Designing a minibinder against D-ribulose-5-phosphate 3-epimerase

Let's begin on the surface our binder covers: a helical patch of D-ribulose-5-phosphate 3-epimerase, where hydrophobic side chains sit among lysines, aspartates and a histidine.

Here is the target: MKKIISPSVLDVKKEDLILYVNKLIEYGVKNVHYDVMDNIFVPNVALQYKEIEDIIKQCPKHIMDIHLMVKDVFGYYKMYRDIGDILTFHFEAFDSLDDLSILLAKAKKDNVKIGLAIKPETKIEVVFPYLKHISLLLIMSVNPGFGGQKFIQSSYDKIFAAKKYINDNELNIILQVDGGINNENIHYCFDAGINLAVVGSYLVKNFSKETIKELTK

And here is our starting binder, 65 residues long: MLNYRDMDEEELAAYVTVKFSLIQASGSTSEEKEKLIEAFEEYLRKFPDSDDRSEIEEMLRILKQ

The binder lays its first helix across the target's D98 to K109 and P129 to H133, helped by the loop just before that helix. Every structure and binding outcome I describe is computed, and none is measured. Each variant is made from, and compared with, the best design so far, which I call the parent sequence. Mutations are always in the binder.

1. We start with S21A, in the first helix, where the serine hydrogen-bonds to the target's H133. The mutation is predicted to destabilize the complex greatly. No reliable pose emerges, so I can only infer that the missing hydroxyl matters.

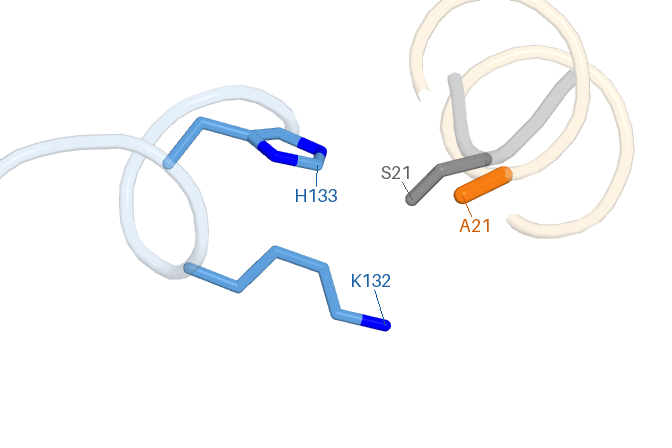
S21A laid onto the parent's pose near target K132 and H133, with the old side chain gray, the new one orange and target residues blue. In every panel, a dashed line is a polar contact in that particular model; the text follows the consensus of the predictions, so the two can differ.

2. D8Y replaces a loop aspartate that rests against the target's K109 and forms a salt bridge with it. Computed binding is far weaker. The binder cannot be placed with confidence, and the likely cost is losing the negative charge beside that lysine.

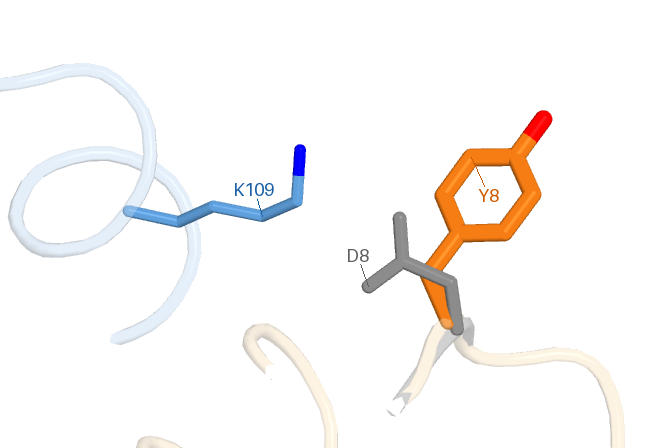
D8Y beside target K109.

3. Y15V changes a first-helix tyrosine that touches the target's D98, S101 and I102 and hydrogen-bonds to D98. If I had to sum up the prediction, it would be much worse. The pose is uncertain, but valine is short and has no hydroxyl, so it probably gives up both packing and the bond.

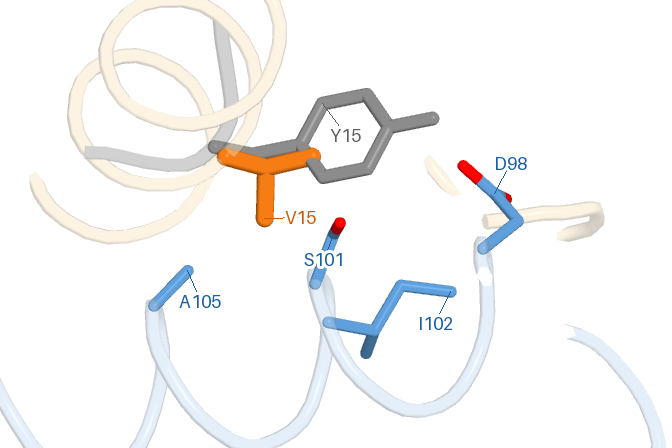
Y15V laid onto the parent's pose, with target D98, S101, I102 and A105.

4. Y15W puts tryptophan in place of that same tyrosine, against target D98, S101 and I102. This binder is predicted to be far looser than the parent sequence. Again there is no trustworthy pose. Presumably a larger ring cannot reproduce tyrosine's shape and hydrogen-bond geometry.

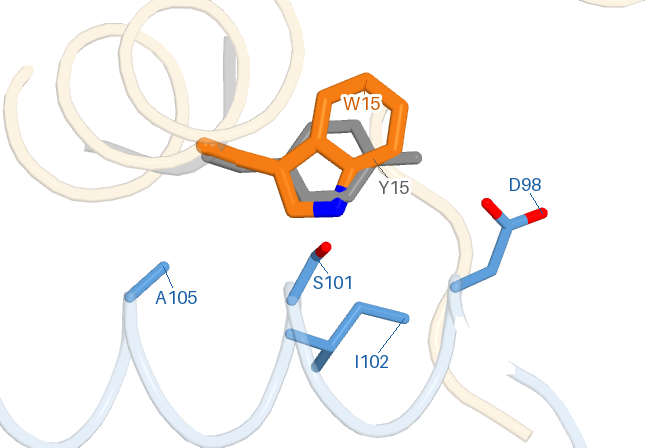
Y15W with target D98, S101, I102 and A105.

5. S21N returns to the serine bonded to the target's H133. There is reason to expect weaker binding, though the drop is smaller than with alanine. With no dependable pose, my guess is that asparagine, although polar, is the wrong size to stand in for serine.

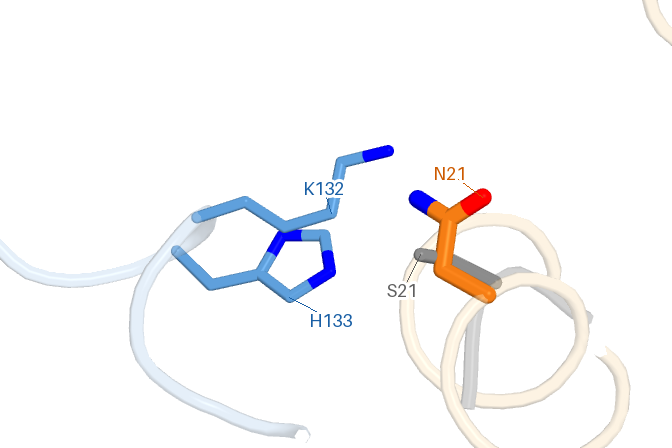
S21N near target K132 and H133.

6. L22V shortens a first-helix leucine lying against the target's P129 and Y130. It is predicted to stabilize the complex greatly, and it joins the parent sequence. Valine keeps both contacts, while the binder's S21 now packs against target H133, and its A25 and S26 reach P129. The smaller side chain may let this end of the helix settle closer.

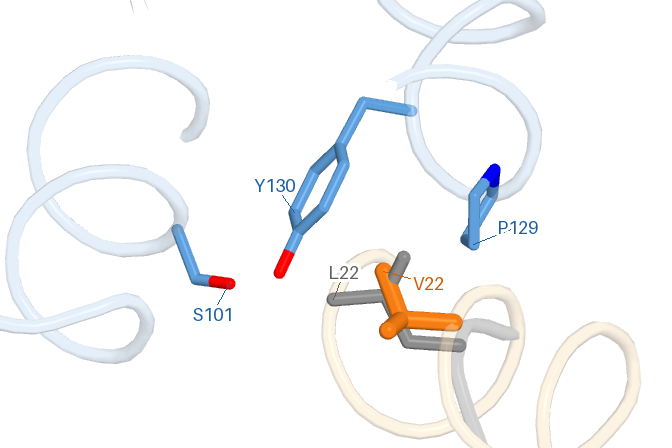
L22V with target S101, P129 and Y130.

7. Y15F removes only the hydroxyl from the tyrosine that meets target D98, S101 and I102. Binding is computed to be far weaker. The ring still touches S101 and I102, but both the bond and the packing with D98 disappear. Taken with valine and tryptophan, this suggests that the hydroxyl is a key anchor.

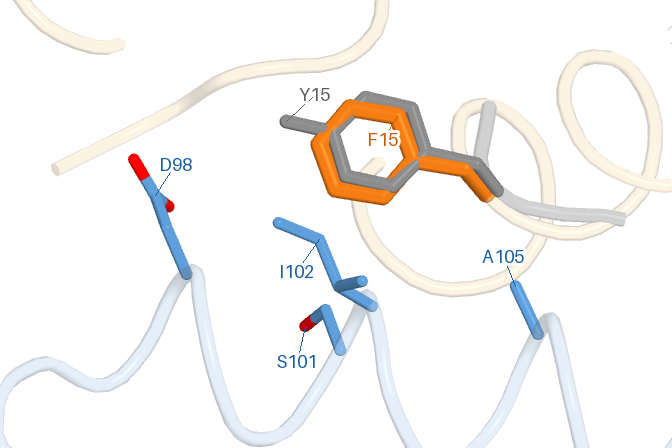
Y15F with target D98, S101, I102 and A105.

8. M7L+D8W changes two loop residues: the methionine touching target I102 and the aspartate paired with target K109. In a word, the prediction is worse. Leucine keeps I102, but tryptophan finds no lasting partner. The binder's E10 leaves K109 and its N3 loses a contact with I102, while its L2 gains target F74 and I102. I suspect the lost salt bridge, but this variant cannot separate the two mutations.

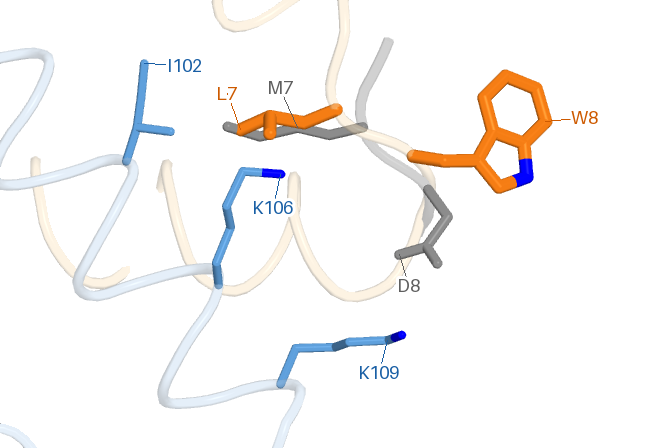
M7L+D8W with target I102, K106 and K109.

9. K33R sits in the second helix, where the lysine has no regular contact with the target. Predicted binding is about on par with the parent sequence, which we keep. Arginine does not engage the target either, and the binder's N3 slips off target I102 at no evident cost.

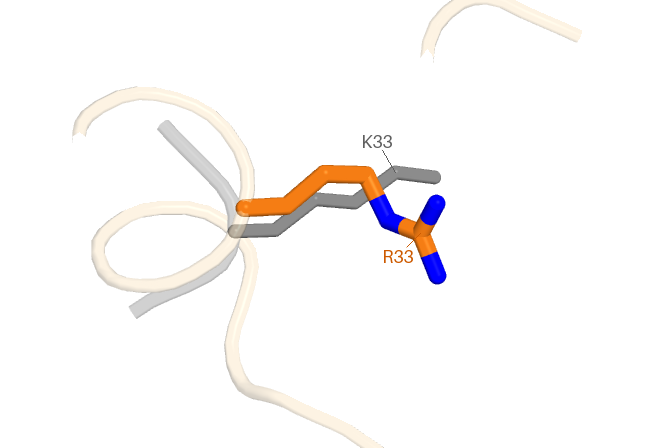
K33R, with no target residue near enough to draw.

10. A14Q enlarges a first-helix alanine nestled against the target's A105 and K108. We can expect this to weaken binding. Glutamine touches the same two residues, so the contacts alone don't explain it. Perhaps a long polar side chain fits poorly where a methyl group suffices.

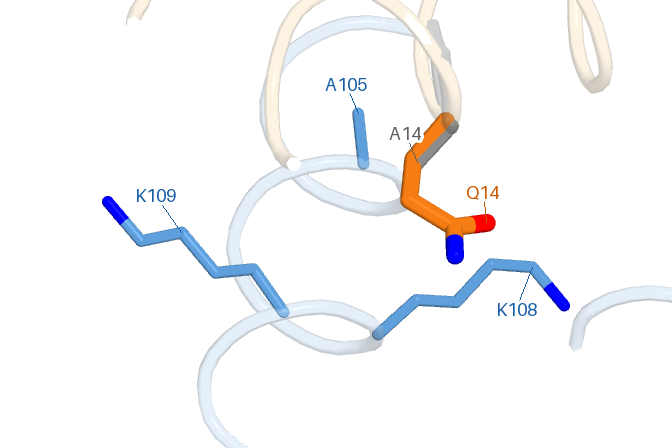
A14Q with target A105, K108 and K109.

11. D8K reverses the charge of the loop aspartate that bridges to the target's K109. The modelled complex is less stable. The new lysine holds no steady contact, and the binder's N3 loses target I102. Like charges may repel, but what every replacement here shares is the loss of the acid.

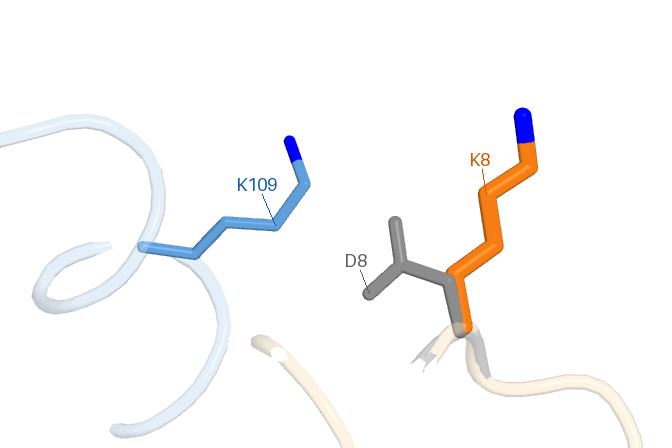
D8K beside target K109.

12. V18I adds one carbon to a first-helix valine touching the target's S101 and H133. Computed binding is tighter, so we carry it forward. Isoleucine keeps those partners and adds target L104 and A105, probably filling spare hydrophobic space. In the binder's loop, L2 picks up target F74 and I102 as N3 lets go of I102.

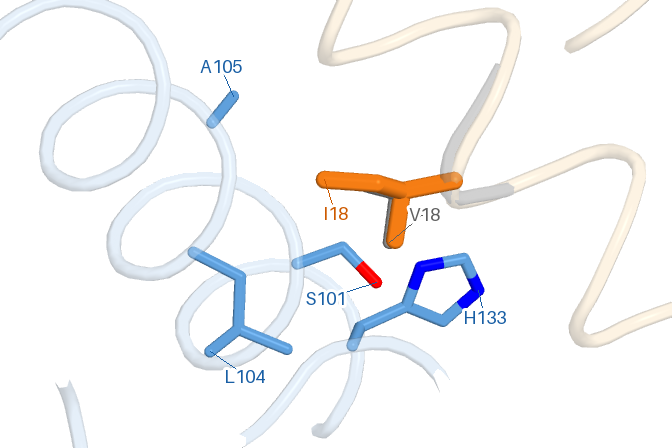
V18I with target S101, L104, A105 and H133.

13. M1S+A25I changes the first residue, which has no stable target contact, and a first-helix alanine resting on the target's P129. My word for this prediction is better, and both mutations enter the parent sequence. Serine remains unengaged, and isoleucine stays on P129. More hydrophobic surface against the proline ring is a plausible reason, though neither mutation is tested alone.

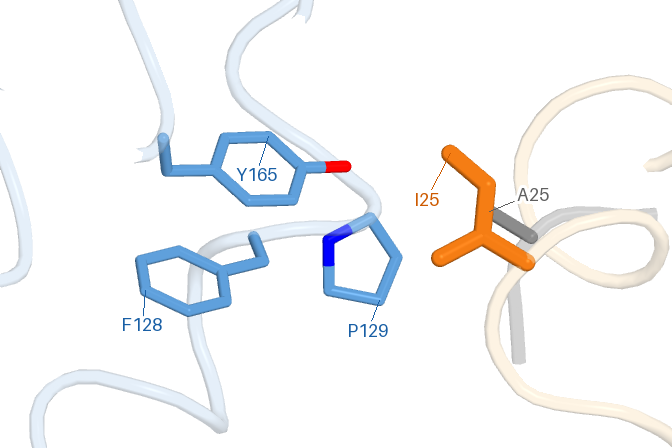
A25I with target F128, P129 and Y165.

14. R61A trims a third-helix arginine that makes no sustained contact with the target. The binder is expected to hold about as well as before, and the parent sequence stays. Alanine finds no partner either, as suits a position outside the interface.

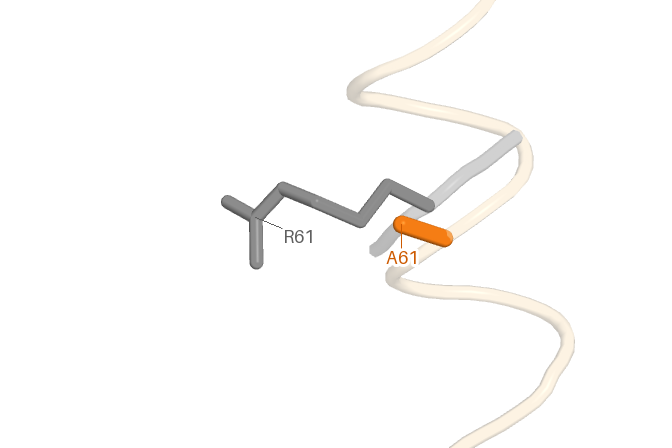
R61A, with no target residue near enough to draw.

15. M7L, now alone, replaces the loop methionine lying on the target's I102. There is reason to expect stronger binding, and we keep it. Leucine only grazes target I102 and K106, so the contacts don't account for the gain. The result does point to D8W as the trouble in the earlier pair, although the parent sequence has changed since then.

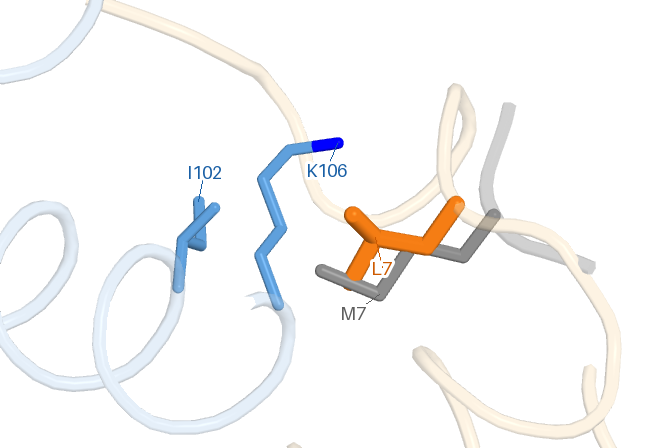
M7L with target I102 and K106.

16. L2E puts an acid in place of a loop leucine touching the target's F74, I102 and K106. It leaves the predicted stability of the complex about unchanged and is not kept. Glutamate retains F74 and I102 and gains a backbone hydrogen bond to target D99. But it loses K106, and the binder's E11 loses its salt bridge to that lysine, so gains and losses may cancel.

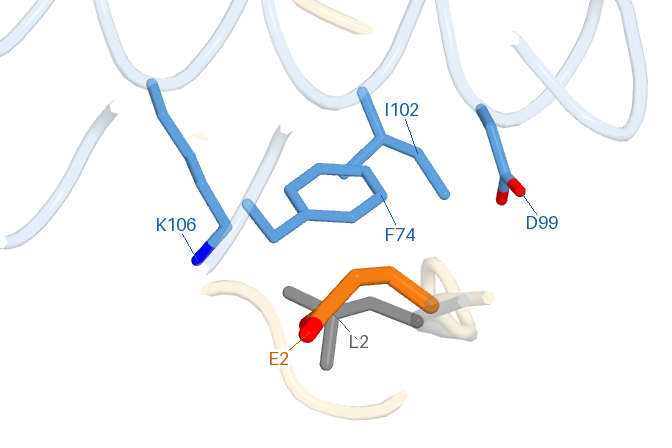
L2E with target F74, D99, I102 and K106.

The best design overall therefore carries M1S+M7L+V18I+L22V+A25I. It is predicted to bind far better than the starting binder, and its interface is modelled with confidence.

Here is its sequence: SLNYRDLDEEELAAYVTIKFSVIQISGSTSEEKEKLIEAFEEYLRKFPDSDDRSEIEEMLRILKQ

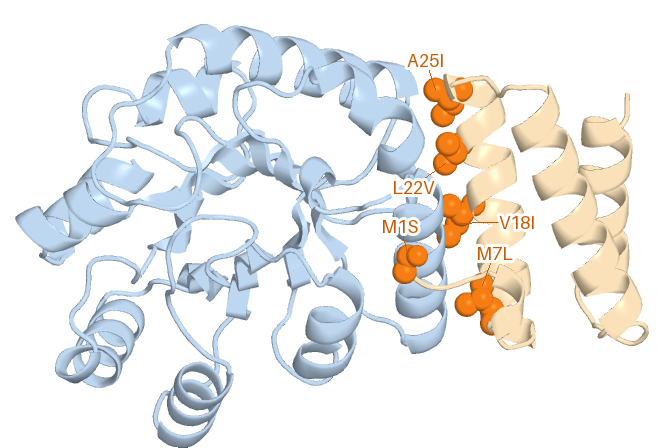
The whole final complex, with the target pale blue, the binder pale orange and side chains that differ from the start as orange spheres.

So what does this target want? The predictions favor one helix carrying most of the interface, with specific polar anchors. These are a tyrosine at binder position 15 for the target's D98, a serine at 21 for its H133 and, in the preceding loop, an aspartate at 8 for its K109. The binder's E11 also forms salt bridges with target K106 and K109, and its K19 with target D98, although neither position is varied here.

Around those anchors, the predictions favor hydrophobic side chains of well-matched size: alanine at 14 against target A105 and K108, isoleucine at 18 reaching L104 and A105, and valine at 22 on P129 and Y130. Leucine is preferred to methionine at 7, and isoleucine at 25 probably helps against P129.

They argue against replacing the tyrosine, even with another aromatic residue, and against swapping the serine, removing the acid at 8 or putting glutamine at 14. The mutations tried on the second and third helices, away from the target, make little predicted difference.